Student: The target is a bacterial MmeI-like N-terminal domain-containing protein, or possibly one domain of it: MNAVEIESAISELALLPFDTAEFPFAFLAAFGSKDTALKRLRAGNNNASDVAGGVLLRNNIHIAVCEAGTVGETLQALRASPASTKAKAKFILATDGQTLEAEELISGETIACDYLDLPNHFGFLLPLAGISTIKEIKDTAVRRHATTCLRPGCWLDV

The starting design is a 73-residue minibinder: QSYYRDNATEEESRELIRYLEYLKEKYRDSQEMREFFDRIIRKARDRRNYNAILRVFEKQLAKHEAEEAAAAQ

The predicted pose of the binder on its target:
């Protein structure tokens, strides 16, 4: 899965109405998680999360959807979570559908934004899909974006 | 800052917003659709994610129309 496909998927996710139950799985799918892995997590199999509303993918991310206004508190719980450490999560992410906070655990680098602005920050999360260089991102985006950026002409005459 | 050049020109954004406002009025009887169009109009004013906005409103319209058809049966 390339950066163009990831940006497209995460943009659509953020622009559609927020679904508290489905967000963790749609997020993981946007970064390339396979349907079989998602079905197992959705059924509760292999989800070792110890945080309320949490979905934990090994060697990847610990995500929690939380109650309104508790995003910062929830990110702290994810950071302190023994399950995050045991699963070797690279990232933690908390959202209430209004705001979002995420952290890359090895660097301590964080983002905080309105949920609607998540697509503007997808590059911070690209390591979740195994994409680690800004050069690769730019080269892929230029080639792919040029083929998908065309405006539909039909909107001018309805 | 976007990693991609999925940004609208000022003219493209203005035309898109005009069309989205038309759709918001057309579907005004649905609170869900009014709230949806308010969100994407705000994002369209930012001029970012232009192609994603185009795809998303089409998906949301199709979903709404399918739900209306199912409710009518």
């Amino acid at each position: 899965m390339n950066a163009v496909e990831i940006e497209s998927a995460i943009s659509e996710l953020a622009l559609l109405p927020f679904d508290t139950a489905e967000f963790p799985f749609a997020f993981l799918a946007a970064f390339g998680s396979k349907d079989t892995a998602l079905k197992r997590l959705r059924a509760g199999n292999n989800n070792a999360s110890d945080v309320a509303g949490g979905v934990l993918l090994r060697n990847n991310i610990h995500i929690a959807v939380c109650e309104a206004g508790t995003v910062g508190e929830t990110l702290q719980a994810l950071r302190a979570s023994p399950a995050s450490t045991k699963a070797k999560a690279k990232f933690i992410l908390a959202t209430d559908g209004q705001t979002l906070e995420a952290e890359e655990l090895i660097s301590g680098e964080t983002i905080a934004c309105d949920y609607l602005d998540l697509p503007n920050h997808f590059g911070f999360l690209l390591p979740l899909a195994g994409i680690s260089t800004i050069k690769e991102i730019k080269d892929t985006a230029v080639r792919r974006h040029a083929t998908t950026c065309l405006r539909p002409g039909c909107w001018l005459d309805v | 800052q976007s990693y991609y050049r999925d940004n609208a020109t000022e003219e493209e954004s203005r035309e898109l917003i005009r069309y989205l406002e038309y759709l918001k009025e057309k579907y005004r009887d649905s609170q869900e659709m009014r709230e949806f169009f308010d969100r994407i109009i705000r994002k369209a004013r930012d001029r970012r994610n232009y192609n994603a906005i185009l795809r998303v409103f089409e998906k949301q319209l199709a979903k709404h129309e399918a739900e209306e058809a199912a409710a009518a049966q």

Where do they meet?

Tutor: The binder's three helices and N-terminal loop cover a site that includes the target's nonpolar L15, L16, P17, F122 and W155, along with its charged E12, D117 and R151. Every structure and outcome here is a computer prediction, with nothing measured in a lab. Each step is made on the best design so far and compared with it.

Student: The first step combines Y4->F, F36->L and R55->M. Binder Y4 lies against target A3, E7, F122 and A141, and F36 against target P17. R55 hydrogen-bonds to target S8 and forms a salt bridge with target E12. What happens?

Tutor: Predicted binding is reduced, so the start stays. The variant cannot be placed reliably. Losing arginine's polar contacts is a plausible cause, but the replacements cannot be judged separately.

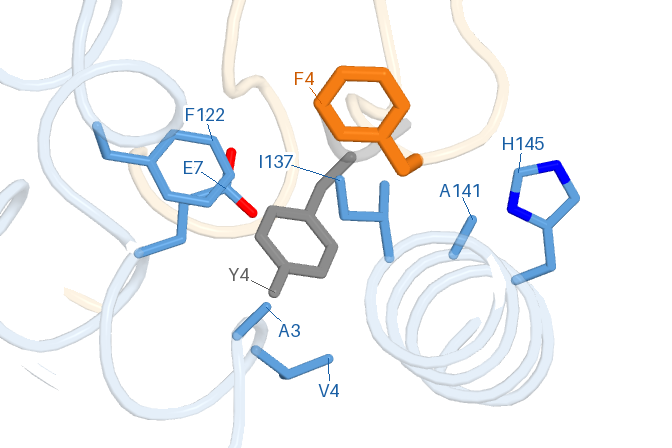
Y4->F is shown with the old side chain gray, the new one orange, and target residues including E7 and F122 blue. These views use one predicted model apiece and draw its polar contacts as dashes; a bond that most other predictions lack is treated as absent in the text.

Student: What about N51->I? This helix 3 asparagine only grazes target H145, T148, C149 and L150.

Tutor: Predicted affinity falls sharply, and no trustworthy arrangement emerges. Such light contacts do not explain the loss, though a branched, nonpolar side chain may fit poorly where a polar amide sat.

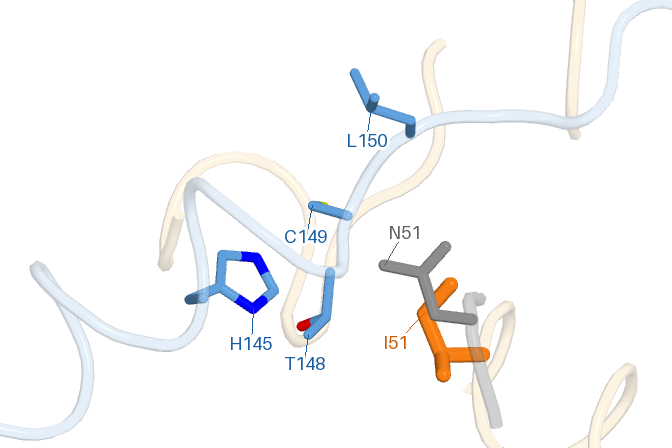
N51->I is laid onto the earlier design's pose beside target H145, T148, C149 and L150.

Student: Next come E15->F, E32->V and F36->L. Binder E15 forms a salt bridge with target R151, while E32 brushes target P17 and F36 rests on it.

Tutor: Predicted binding is much weaker, with no dependable model of the complex. Phenylalanine cannot keep the salt bridge, and leucine may cover the proline less well, but neither effect is isolated.

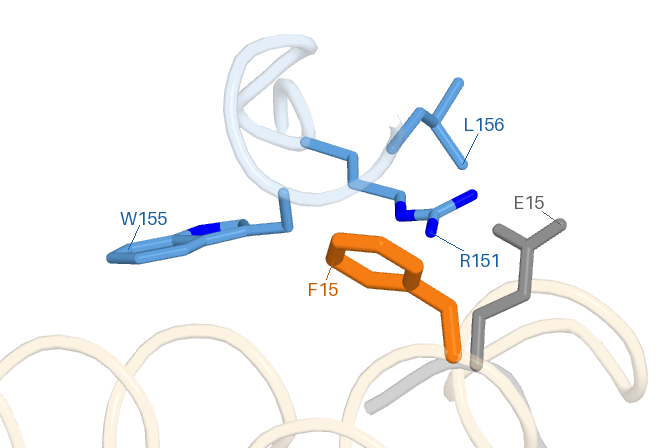
E15->F is overlaid on the earlier pose near target R151, W155 and L156.

Student: And K43->I? This helix 2 lysine lies along target L15 and L116 and pairs with target D117.

Tutor: There is a large fall in predicted affinity, and the binder's position becomes uncertain. Lysine probably does two jobs, laying its carbon chain against the leucines while its charged tip reaches the aspartate. Isoleucine has neither the reach nor the charge.

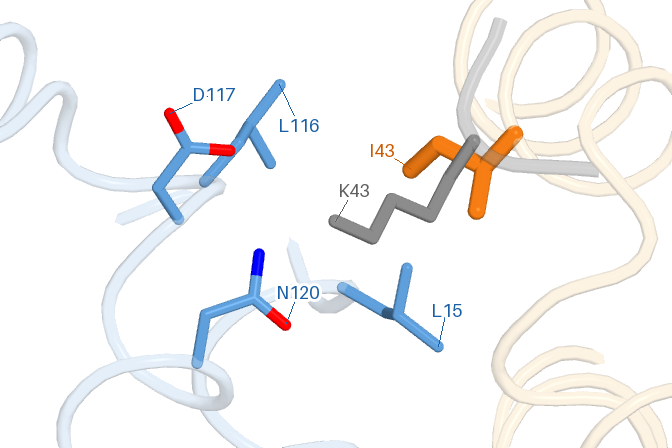
K43->I is shown with target L15, L116, D117 and N120.

Student: Its neighbor R42 forms a salt bridge with target D114. What does R42->M do?

Tutor: Predicted binding is essentially unchanged, and the replacement is not kept. The binder shifts, and methionine only skims target L116. This salt bridge seems dispensable, perhaps because water competes well for both charges.

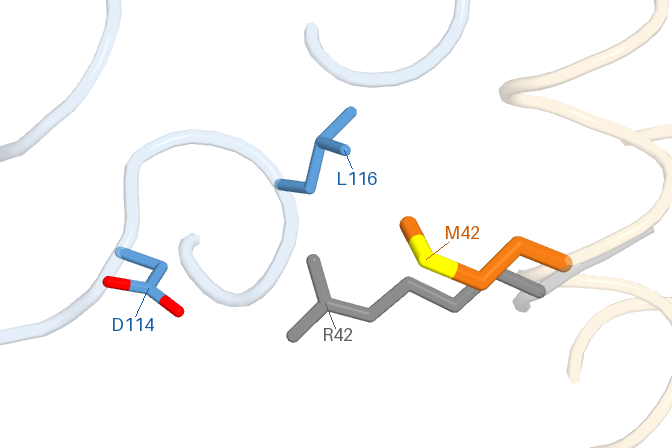
R42->M appears beside target D114 and L116.

Student: How about Y19->R with Q60->N? Binder Y19 contacts target W155 and V158, and Q60 contacts target P17.

Tutor: Predicted binding is greatly reduced, leaving no reliable contacts to read. Arginine might be repelled by target R151, or the shorter asparagine might miss the proline.

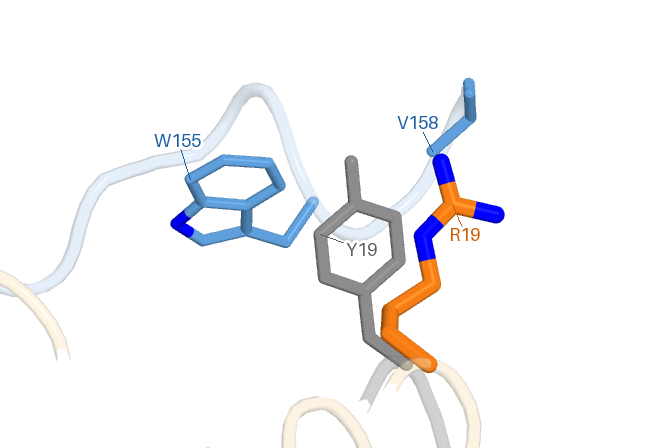
Y19->R is superimposed on the earlier pose with target W155 and V158.

Student: The next step pairs I40->L with F57->T. Binder I40 sits against target L15, and F57 against target W155.

Tutor: Predicted affinity rises, and this becomes the best design so far. L40 still meets target L15, while T57 has no stable contact. The binder shifts, so that its E12 pairs with target R144, its L16 meets target L150, and its Y22 hydrogen-bonds to the backbone of target W155. Binder R39 loses its hydrogen bond to target L15. Removing the bulky ring may let helix 1 settle differently, though either replacement could be responsible.

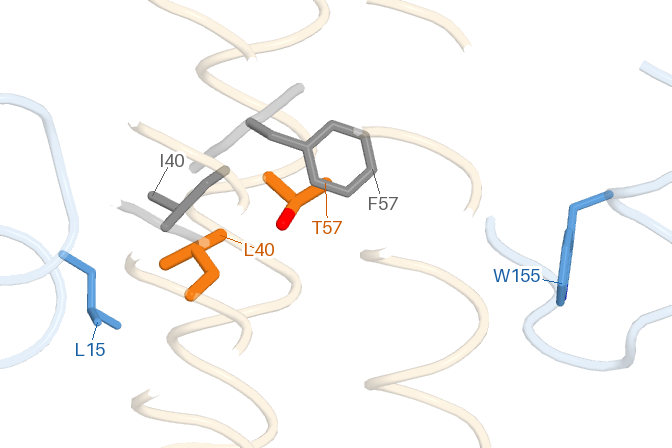
I40->L and F57->T are drawn with target L15 and W155.

Student: On that design, what does E58->N do? The glutamate makes only glancing contact with target H145 and T147.

Tutor: It leaves predicted binding about the same, so E58 stays. The asparagine hydrogen-bonds to target T148, and binder N7 and N51 reach target R143, but binder Y50 leaves target R144. These gains and losses may cancel.

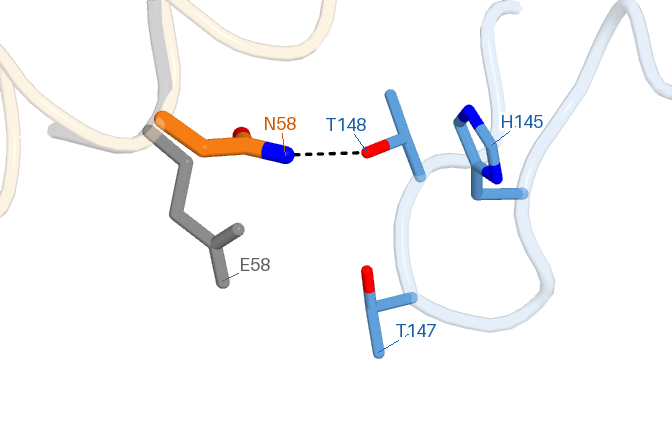
E58->N is shown near target H145, T147 and T148.

Student: And Y19->D? The tyrosine now rests against target T148, L150 and W155.

Tutor: Predicted binding is stronger, and D19 is carried forward. It forms a salt bridge with target R151 and touches target W155 and L156. Binder L23 gains contact with W155 too, and Y4 with target V142. However, the recently gained contacts of binder E12, L16 and Y22 disappear, and binder R18 comes close to the like-charged R151. The salt bridge may help, or a smaller side chain may simply give the tryptophan room.

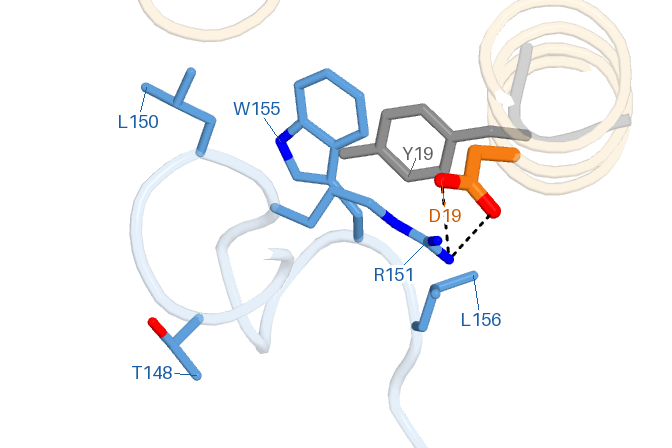
Y19->D appears among target T148, L150, R151, W155 and L156.

Student: What follows from D6->W, R48->N and V56->R? Binder D6 has no steady partner at this point, R48 hydrogen-bonds to target N120, and V56 nestles against target E12, L15 and L16.

Tutor: Predicted affinity falls steeply, and the complex cannot be modelled with confidence. Forcing a long, charged arginine against the leucines is a likely problem, although the other replacements may contribute.

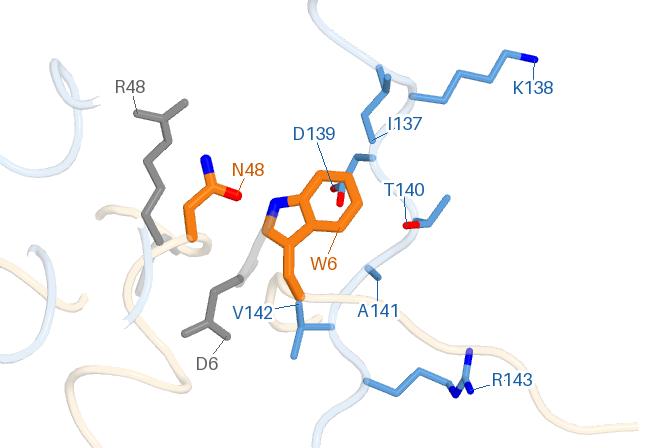
D6->W and R48->N are laid onto the earlier pose, with target residues I137 through R143 drawn.

Student: Then there are E12->H, F36->V and L54->A. These binder residues touch target R144, P17 and W155, respectively.

Tutor: Together they make predicted binding far weaker. H12 has no lasting contact, while V36 and A54 keep their partners. The binder moves, separating its D19 from target W155 and its Y4 from target V142. The smaller side chains probably cover less nonpolar surface, but no single one can be blamed.

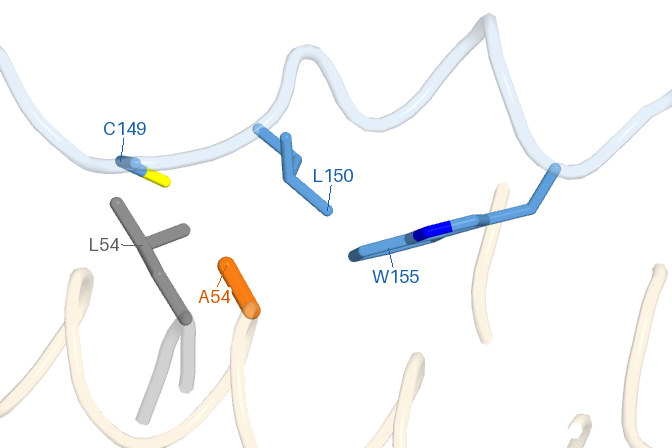
L54->A is shown with target C149, L150 and W155.

Student: What about D19->A, N49->L and L61->I? Binder D19 pairs with target R151 and touches W155 and L156. N49 lightly brushes target S11, L15 and P119, and L61 leans on target W155.

Tutor: Predicted binding is improved, and all three are kept. A19 contacts target W155, L49 only grazes target S11 and P119, and I61 has no steady contact. As the binder shifts, its R18 moves away from target R151 and its D46 from target D117. Relief of these like-charge repulsions may explain the gain, which belongs to the set as a whole. Position 19 apparently can do without its salt bridge, and smallness is what aspartate and alanine share.

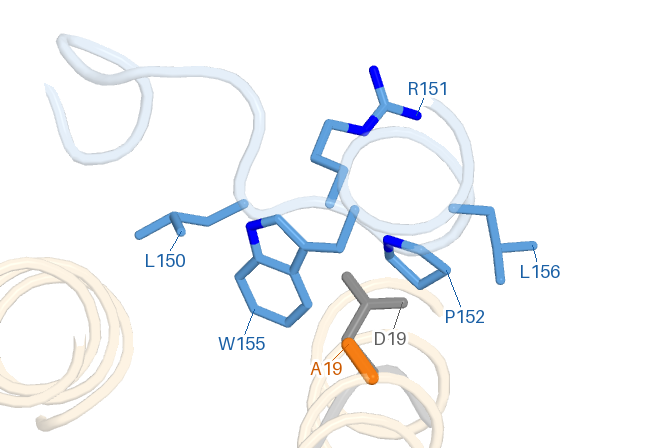
D19->A is drawn beside target L150, R151, P152, W155 and L156.

Student: Next are L23->V, D46->E and R55->Y. Binder L23 touches target W155, D46 scarcely reaches target N120, and R55 still bonds to target S8 and E12.

Tutor: Predicted affinity drops a long way. V23 keeps its contact, but Y55 merely lies against target E12, without the hydrogen bond or salt bridge. Binder K59 also loses its salt bridge to that glutamate, and E46 approaches target D117. Lost attraction and added repulsion probably both count.

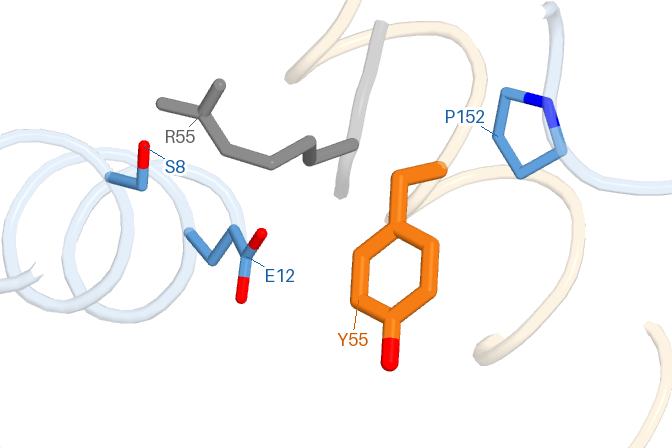
R55->Y appears with target S8, E12 and P152.

Student: How do Y22->M and E58->W fare? Binder Y22 lies against target W155 and L156, and E58 now against target L150.

Tutor: This pair reduces predicted binding. M22 has no consistent contact, and W58 meets target W155. The binder repositions, taking its Y3 off target I137 and its A52 off target S11. Losing the tyrosine's packing or accommodating the large tryptophan could each be costly.

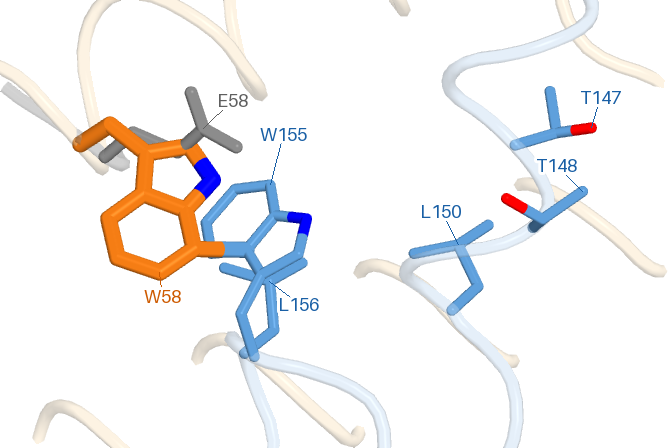
E58->W is shown among target T147, T148, L150, W155 and L156.

Student: Suppose D46->E comes with R55->E. Again, D46 starts at the edge of target N120, and R55 engages target S8 and E12.

Tutor: Predicted binding is weaker. The pose shifts, with E55 next to target E12 and E46 near target D117. Both put acid beside acid, so repulsion is a reasonable explanation, though their shares are unknown.

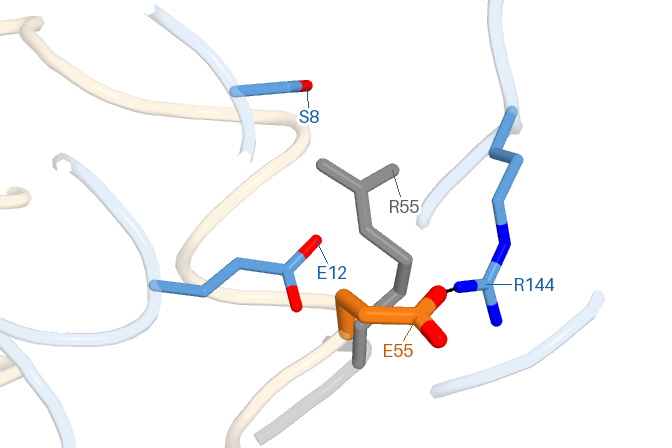
R55->E is drawn with target S8, E12 and R144.

Student: And F36->Y alone, where the phenylalanine rests on target P17?

Tutor: Predicted affinity falls. Tyrosine keeps the proline contact, touches target L15 and hydrogen-bonds to its backbone. The binder shifts, adding contacts from its Y22 to target P152 and its K59 to target L16. These gains do not explain the loss, but stripping water from the hydroxyl may cost more than the bond returns.

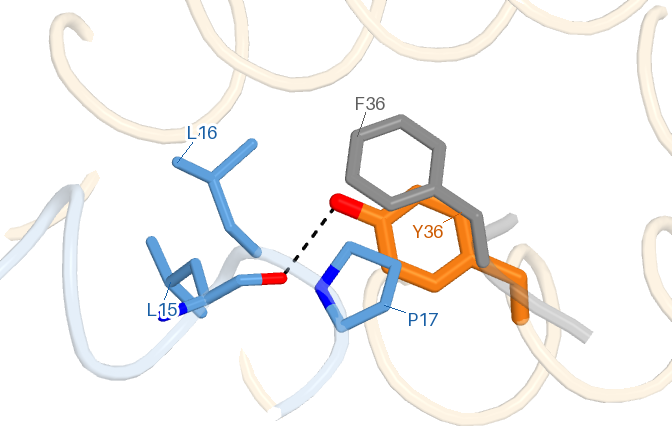
F36->Y appears beside target L15, L16 and P17.

Student: Which design is best overall?

Tutor: It carries Y19->A, I40->L, N49->L, F57->T and L61->I relative to the start: QSYYRDNATEEESRELIRALEYLKEKYRDSQEMREFFDRLIRKARDRRLYNAILRVTEKQIAKHEAEEAAAAQ

Its predicted binding is much stronger than the starting design's, and its interface is modelled with confidence.

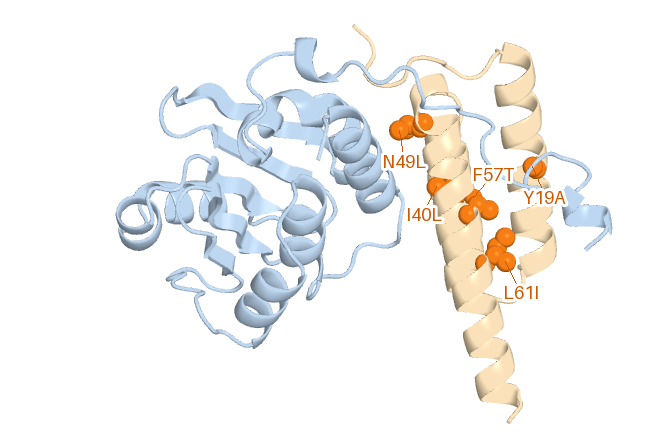
The whole final complex is shown with the target pale blue, the binder pale orange, and side chains that differ from the start as orange spheres.

Student: So what does this target want from a binder?

Tutor: The predictions favor nonpolar cover for target L15, L16 and P17, supplied by binder F36, L40 and V56, with phenylalanine preferred to tyrosine at 36. They also favor long, positive side chains facing the acids, with binder K43 at target D117 and binder R55 and K59 at target E12. Of those three, only K43 is tested alone. Asparagine is preferred to isoleucine at binder position 51, where it hydrogen-bonds to the backbone of target R144 in the final model.

Around target W155, the favored arrangement has a small residue at binder position 19, with Y22 and L23 providing packing. Threonine at 57, introduced together with L40, also touches that tryptophan in the final model.

The predictions argue against placing acids near target E12 or D117, and against shortening K43 to a nonpolar residue. Less directly, they discourage arginine at binder positions 19 or 56 and smaller side chains at 36 or 54. An added hydrogen bond is not enough by itself to raise predicted affinity.